# Shaping a nanobody against a Brevibacterium thioesterase

The target is a PaaI family thioesterase from Brevibacterium, or possibly one domain of it. The site is a mostly helical stretch near the start of the chain, along with neighbouring loop residues.

Target sequence: MIRKYRPVHGGAHVVIAESLASLHSYFISGRPVVGVDLNATHVRAAKDGHVHATATLNHHGRTMINHEVRMTDDEGRLLSIVRITNMVLGAKR

Starting nanobody (VHH): QVQLVESGGGLVQAGGSLRLSCAASGNIFDLVVMGWYRQTPGSQRELVATILLSLDDYAGNTNYVDSVKGRFTISGDNAKNTVYLQMSSLKPEDTAVYYCNLASPSLTRGPLDAYWGQGTQVTVSS

Folding the sequences together gives this model.
Amino acid sequence: MIRKYRPVHGGAHVVIAESLASLHSYFISGRPVVGVDLNATHVRAAKDGHVHATATLNHHGRTMINHEVRMTDDEGRLLSIVRITNMVLGAKR
Amino acid sequence: QVQLVESGGGLVQAGGSLRLSCAASGNIFDLVVMGWYRQTPGSQRELVATILLSLDDYAGNTNYVDSVKGRFTISGDNAKNTVYLQMSSLKPEDTAVYYCNLASPSLTRGPLDAYWGQGTQVTVSS
């Protein structure tokens, strides 16, 4: 899942990544989710241009969903990697 | 904020078809999840279908509950901020109030905001 964002401060990468991962978790589960873990690594300073966020599904379990979100600049250079774990609320079993 | 208005419900014979519409208005993000849920009296709302809507290059990825696969189709019209549920081969067990839902990135503490329509009744007679 790919989403393009107008550049903001580096801290906003975490907010963007969590929102994107949570939205995809909601899409595949059809249920409300909460964030239970987040890890971010910032490898390059943000600059002018757009920030491209790409969410990859790593794990879709009954109650836990894990994504990795890669934040890149317009040249495809990595800015941040964020891993997010959501818990599905009201999951059966 | 976001407002959702459903339409297209009604009474139909078993085996028939209906098309539900949900028009979204207000401040809508360019990437959202919309969906249809249904509820019978005394039960919780249950998922029917979701669609991932993007202004960019998405084809509108879709997800369905097993009981409606092959019979129901969710689709979107980006130009009108509208999603549809095409229901075919309807069964009496599909009788319910159908609700439209929109989930969007949150500008506040939570990662997502969710909005609901008022619901539209679908009744399938045998």
């Amino acid at each position: 899942m790919i989403r393009k964002y107008r550049p903001v401060h580096g801290g906003a990468h975490v907010v963007i990544a969590e929102s994107l991962a949570s939205l995809h978790s909601y899409f595949i589960s059809g249920r409300p989710v909460v964030g239970v873990d987040l890890n971010a690594t910032h490898v390059r300073a943000a600059k002018d241009g757009h920030v491209h966020a790409t969410a990859t599904l790593n794990h879709h379990g009954r109650t836990m969903i894990n994504h990795e979100v890669r934040m890149t600049d317009d040249e495809g250079r990595l800015l941040s990697i964020v891993r997010i774990t959501n818990m599905v609320l009201g999951a059966k079993r | 904020q976001v407002q959702l208005v459903e339409s297209g419900g009604g009474l139909v014979q078993a085996g028939g078809s209906l098309r539900l519409s949900c028009a979204a208005s207000g401040n809508i993000f360019d990437l959202v999840v919309m969906g249809w849920y249904r509820q019978t009296p005394g039960s919780q709302r249950e998922l029917v279908a979701t669609i991932l809507l993007s202004l960019d290059d998405y084809a509108g990825n879709t997800n369905y509950v097993d009981s409606v696969k092959g019979r129901f189709t969710i689709s979107g019209d980006n130009a009108k901020n509208t999603v549809y549920l095409q229901m075919s081969s309807l069964k009496p067990e599909d009788t319910a109030v159908y609700y439209c839902n929109l989930a969007s990135p949150s500008l506040t503490r939570g990662p997502l905001d969710a909005y609901w329509g008022q619901g539209t009744q679908v009744t399938v007679s045998s």

Numbering runs sequentially along each chain, with no antibody scheme. All structures and binding effects here are computed, and only experiments could confirm them. Each design is compared with the parent, meaning the best design so far, and swaps carry forward only where stated.

## CDR3 and CDR1 along the helix

P111G, in CDR3, is expected to enhance affinity. The proline rests against target Glu18 and Ser22, with a backbone hydrogen bond to Ser19. Glycine bonds to Glu18 instead, and binder Pro105 gains contact with target Ser19. A more flexible backbone may let the loop settle better. This design becomes the parent.

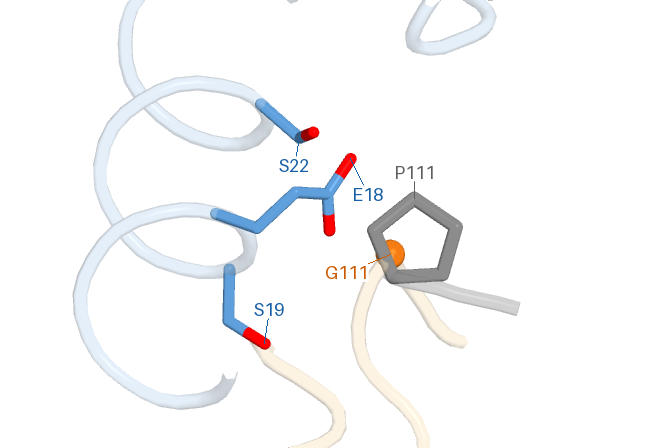
P111G beside target Glu18, Ser19 and Ser22, with the old side chain gray, the new one orange and target residues blue. Only one of the repeated predictions is pictured each time, with dashes for its possible hydrogen bonds; a bond that most other predictions lack is treated as absent in the text.

T108R leaves predicted binding about level. Either side chain only grazes target Val15, and binder Pro105 loses its contact with target Ser19 at no evident cost.

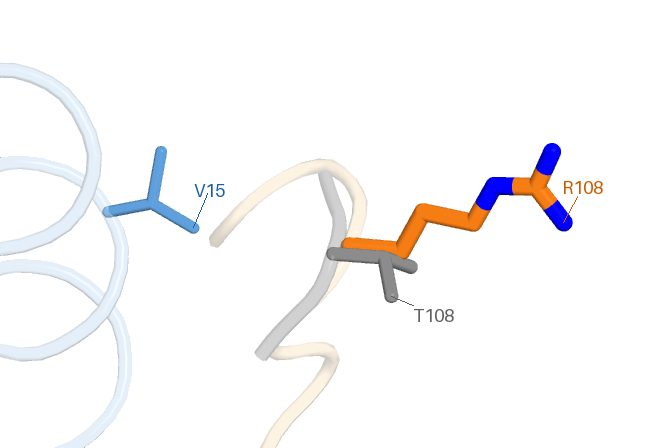
T108R near target Val15.

V32Y+P105V+T108G gives a poorer predicted binder. Valine keeps the proline's contacts with target Ser19 and Leu23, and the other two positions hardly engage. However, binder Ser106 and Gly111 lose their backbone hydrogen bonds, and Leu107 leaves target Tyr5. That suggests a shifted CDR3, though no single swap can be blamed.

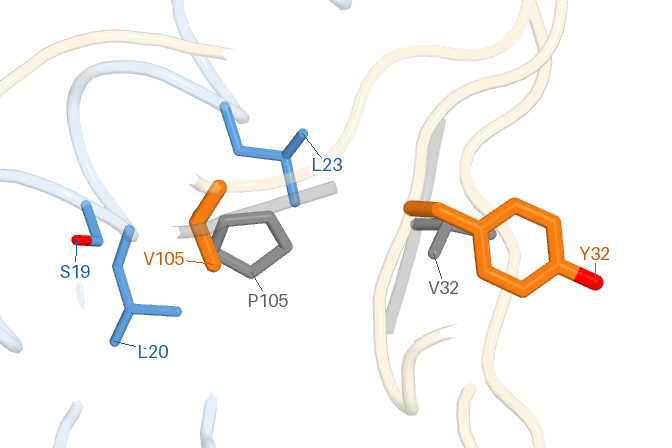
P105V and V32Y with target Ser19, Leu20 and Leu23.

D30N+L31N+L107I underperforms in silico. Neutralizing binder Asp30 removes its salt bridge with target Arg3, while polar Asn31 gives up most of the leucine's packing against target Met1, Arg3 and Leu23. Ile107 keeps target Ile16 but loses Tyr5. Any of these losses could contribute.

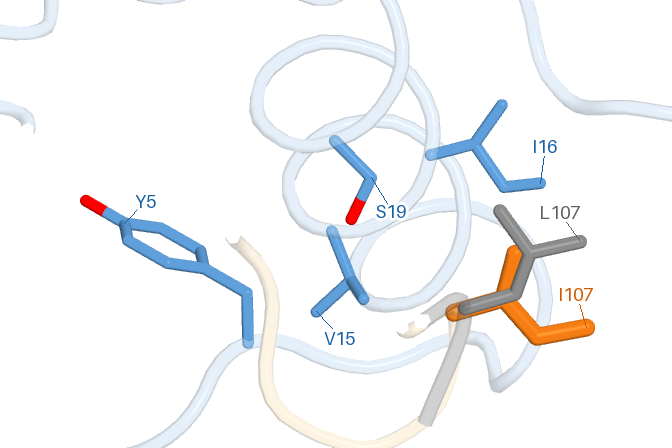
L107I among target Tyr5, Val15, Ile16 and Ser19.

## CDR2 and CDR3 around the aromatic pair

I51V makes no appreciable difference in the model. Both residues merely brush target Phe27, so shortening this CDR2 side chain changes little at the interface.

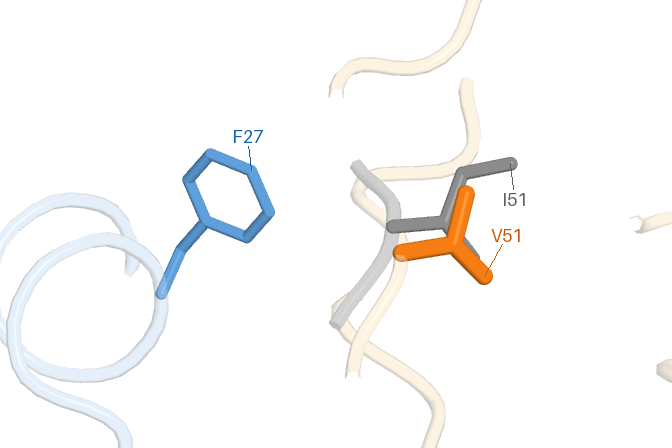
I51V near target Phe27.

S106D+T108R+A114N is more likely to bind, by the model, and all three swaps enter the parent. Asn114 donates or accepts a hydrogen bond with target Tyr26, where alanine has no stable contact. Asp106 retains the backbone bond to target Ser19, and Arg108 remains marginal. The new bond is a tempting explanation, but this design doesn't isolate it.

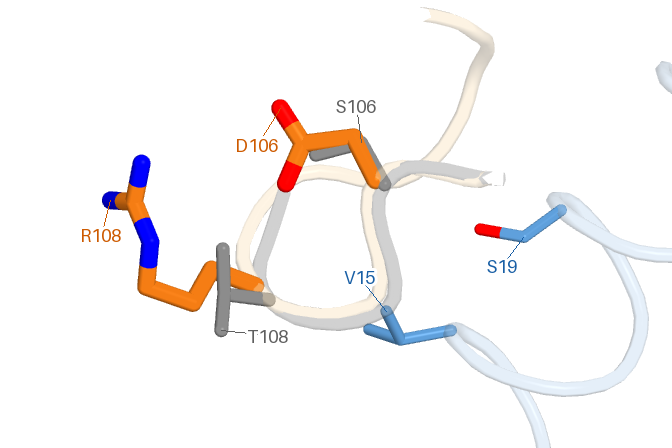
S106D and T108R with target Val15 and Ser19.

I51V, repeated on this new parent, again has essentially no predicted effect. Its contact with target Phe27 stays faint, and the parent keeps isoleucine.

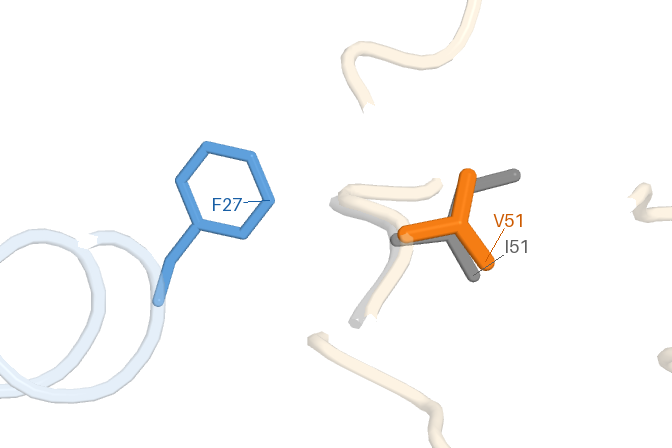
I51V in the updated parent, near target Phe27.

T50M+L52G+P105R is far less likely to bind, by the model. In the parent, Thr50 and Leu52 both lie against target Phe27, and Pro105 against target Leu23. The variant cannot be placed reliably, so its contacts are unknown. Crowding at 50, a cavity at 52 or a charge beside the target's leucine are all plausible causes.

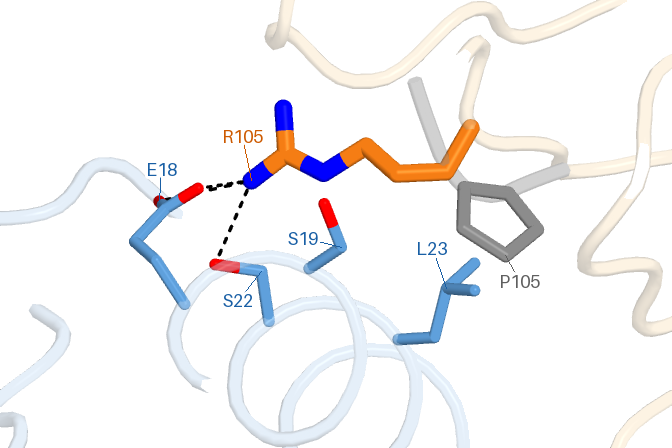
P105R with target Glu18, Ser19, Ser22 and Leu23.

## The CDR3 face over the helix

L112P is expected to reduce affinity sharply. Leucine spans target Ser22, Leu23 and Tyr26, whereas proline reaches only Ser22. Binder Gly111 also loses its bond to target Glu18, and new contacts from binder Leu107, Gly110 and Asn114 don't compensate. Proline probably costs hydrophobic coverage while also constraining the loop.

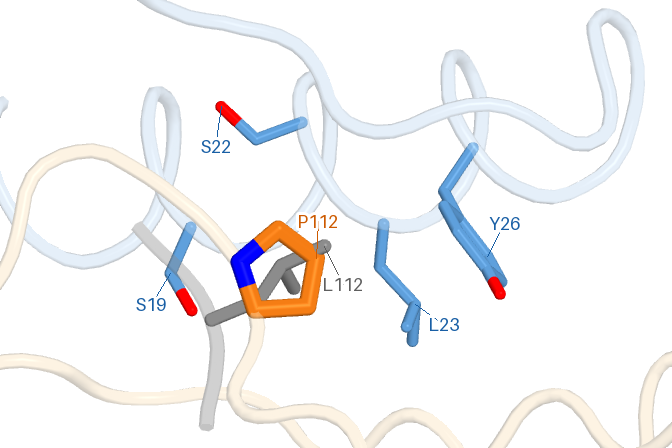
L112P against target Ser19, Ser22, Leu23 and Tyr26.

With L112I, the design performs on a par with the parent in silico. Isoleucine preserves the packing on target Ser22, Leu23 and Tyr26. Read alongside the proline result, this suggests the position needs a sizeable aliphatic side chain, with some freedom in its branching.

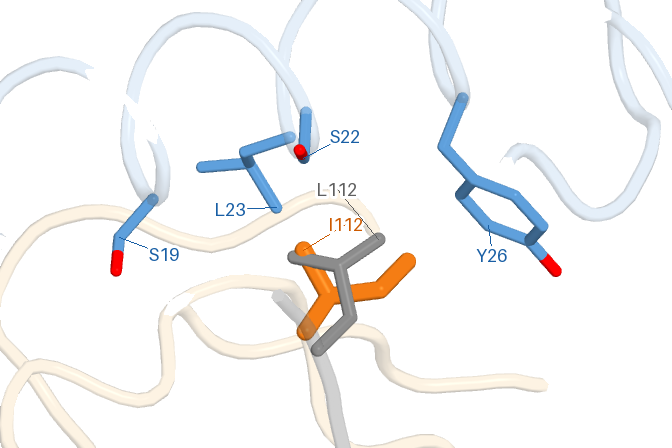
L112I against target Ser19, Ser22, Leu23 and Tyr26.

V32Y+P105I+G111E is a much poorer predicted binder. Ile105 adds contact with target Ser19, but Glu111 loses the backbone bond to target Glu18. Binder Asp106 and Leu112 also let go of target Ser19 and Ser22, respectively. Glutamate may be repelled by Glu18 or restrict a bend that glycine allows, although the accompanying swaps could matter too.

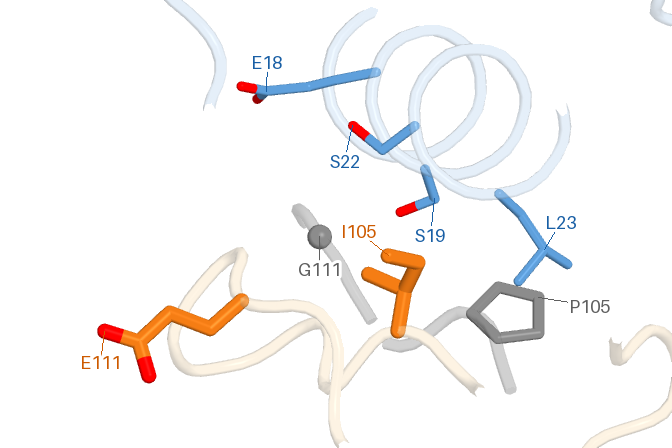
P105I and G111E with target Glu18, Ser19, Ser22 and Leu23.

L52Q+L107F+R108S is expected to reduce affinity. The larger Phe107 adds target Ser19 and Leu20 to its contacts, while Gln52 keeps target Phe27 but loses Met1. Binder Gly111 switches its bond from target Glu18 to Ser19. Extra packing in one place may fail to offset a polar replacement in another.

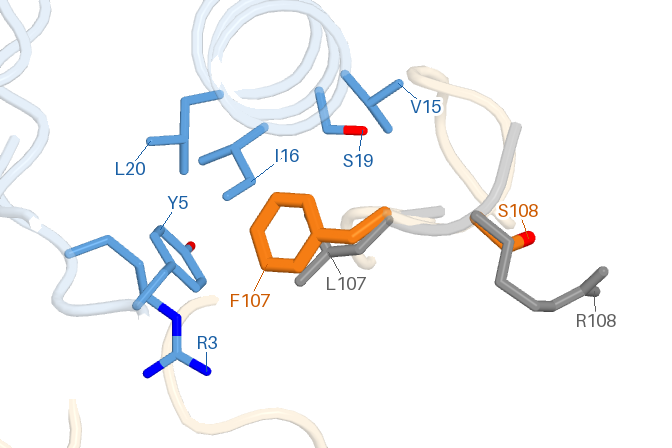
L107F and R108S with target Arg3, Tyr5, Val15, Ile16, Ser19 and Leu20.

After N114S, predicted affinity is about unchanged. The shorter serine loses the hydrogen bond to target Tyr26, so that bond looks dispensable. This weakens it as the explanation for the earlier gain from S106D+T108R+A114N.

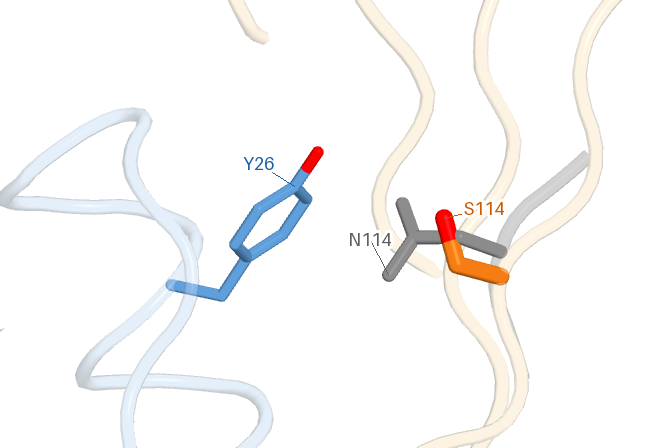
N114S beside target Tyr26.

N101Y+P105A+L112D underperforms severely in silico. The model finds no dependable arrangement for this complex. In the parent, Asn101 hydrogen-bonds to target Tyr26, while Pro105 and Leu112 cover target Leu23. Burying aspartate on that nonpolar surface should be costly, and tyrosine may not fit at 101, but the effects can't be separated.

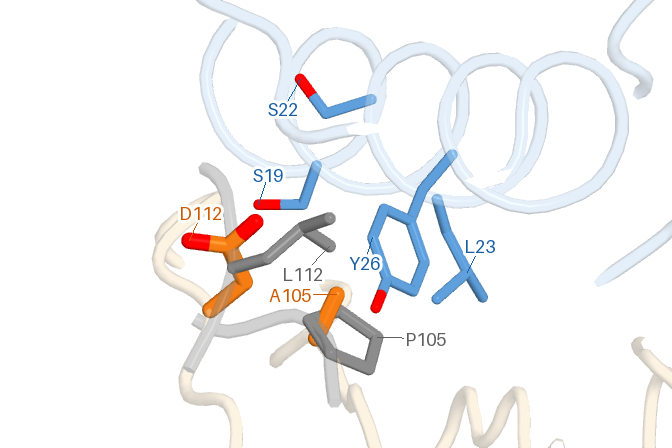
L112D and P105A laid onto the parent's pose, with target Ser19, Ser22, Leu23 and Tyr26.

## The surroundings of target Tyr26 and Phe27

L52S makes the nanobody much less likely to bind, by the model. Leucine sits against target Met1 and Phe27, whereas small, polar serine scarcely reaches the ring. An added bond from binder Gly111 to target Ser19 doesn't rescue it. As a lone swap, this is good evidence that hydrophobic bulk matters at 52.

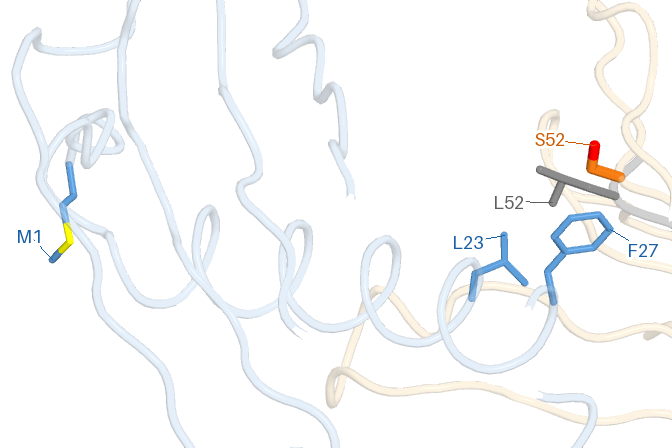
L52S with target Met1, Leu23 and Phe27.

F29W+V33N+R109E yields a far poorer predicted binder. Positions 29 and 109 are peripheral, but Val33 lies across target Leu23, Tyr26 and Phe27, and asparagine loses Leu23. Binder Thr50 also comes off target Phe27, and Asn63 loses its bond to the target Ile28 backbone. New contacts, including one from binder Ser54 to target Arg3, don't make up the difference. A polar group at 33 may unsettle the whole patch.

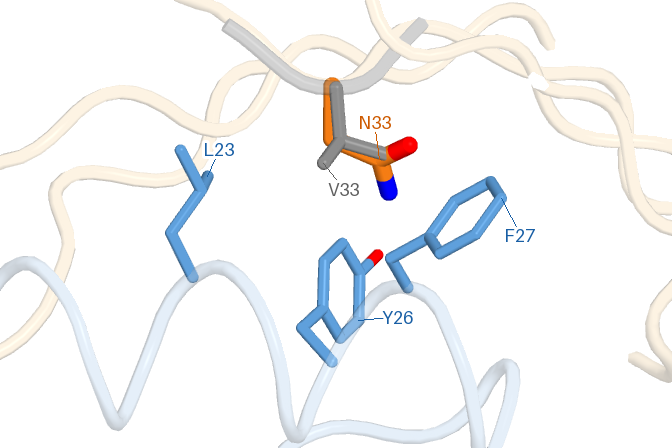
V33N facing target Leu23, Tyr26 and Phe27.

D30T+L52V+D106E is less likely to bind, by the model. Thr30 cannot form the salt bridge with target Arg3, and the shorter Val52 loses target Met1. Glu106 keeps its backbone bond, while binder Thr50 loses its hydrogen bond to target Phe27. Reduced reach at 52 fits the earlier results, though the lost charge could also contribute.

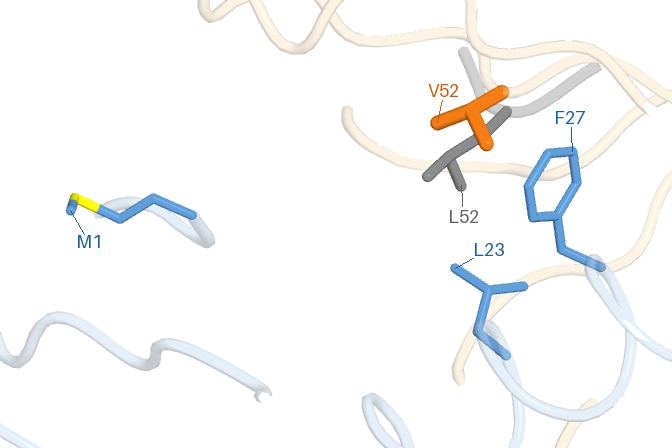
L52V with target Met1, Leu23 and Phe27.

N114L comes out roughly even with the parent in silico. Leucine replaces the hydrogen bond to target Tyr26 with packing. Since asparagine, serine and leucine all fare similarly, this position appears tolerant.

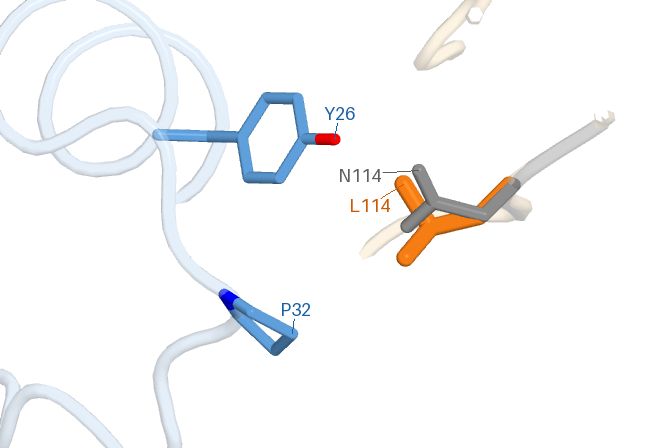
N114L near target Tyr26 and Pro32.

T50A outperforms the parent in silico and is kept. Alanine gives up threonine's hydrogen bond to the target Phe27 backbone but still packs against that residue, and binder Gly111 gains a backbone bond to target Ser19. A smaller side chain may allow a closer fit, or avoid the cost of stripping water from a hydroxyl. The contacts alone don't settle which.

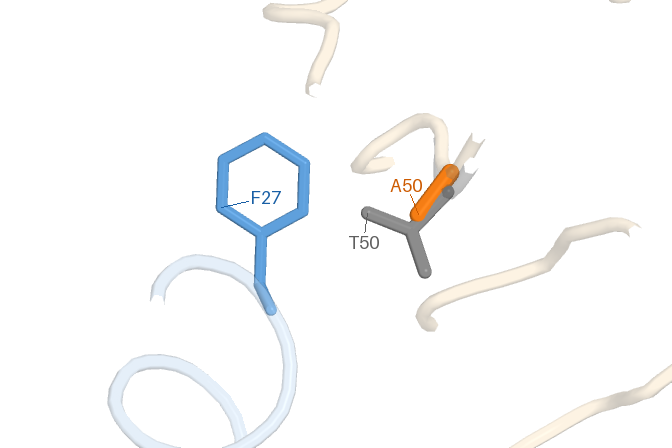
T50A beside target Phe27.

## The interface as a whole

The best design carries T50A+S106D+T108R+P111G+A114N. It is a far better predicted binder than the starting nanobody, and its interface is modelled with confidence.

Final sequence: QVQLVESGGGLVQAGGSLRLSCAASGNIFDLVVMGWYRQTPGSQRELVAAILLSLDDYAGNTNYVDSVKGRFTISGDNAKNTVYLQMSSLKPEDTAVYYCNLASPDLRRGGLDNYWGQGTQVTVSS

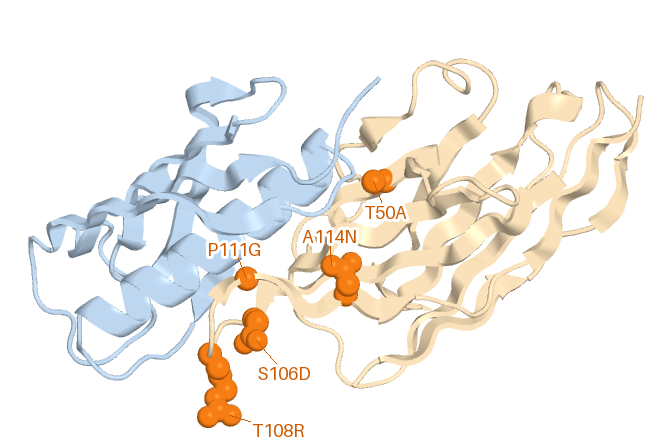
The final complex, with the target pale blue, the binder pale orange and side chains that differ from the start as orange spheres.

The predictions favor a binder that covers target Leu23, Tyr26 and Phe27 with nonpolar side chains: valine at 33, leucine at 52, leucine or isoleucine at 112, and a small alanine at 50. Around them, binder Tyr37 and Asn101 hydrogen-bond to target Tyr26, and Asn63 to the target backbone, though none of these three is tested alone.

Along the helix, the model prefers glycine at binder position 111, whose backbone bonds to target Glu18 and Ser19. Keeping binder Pro105, Asp30 and Leu31 is the cautious choice, but the evidence comes only from combined swaps, and the Asp30 salt bridge is not among the final contacts. Binder positions 51 and 114 tolerate the single swaps tried, as does 108.

The main things to avoid are shrinking Leu52 to a small polar residue and putting proline at 112. Less certainly, the predictions also disfavor acidic residues at 111 or 112 and a polar one at 33. On this surface, they reward intact hydrophobic coverage more consistently than an extra side-chain hydrogen bond.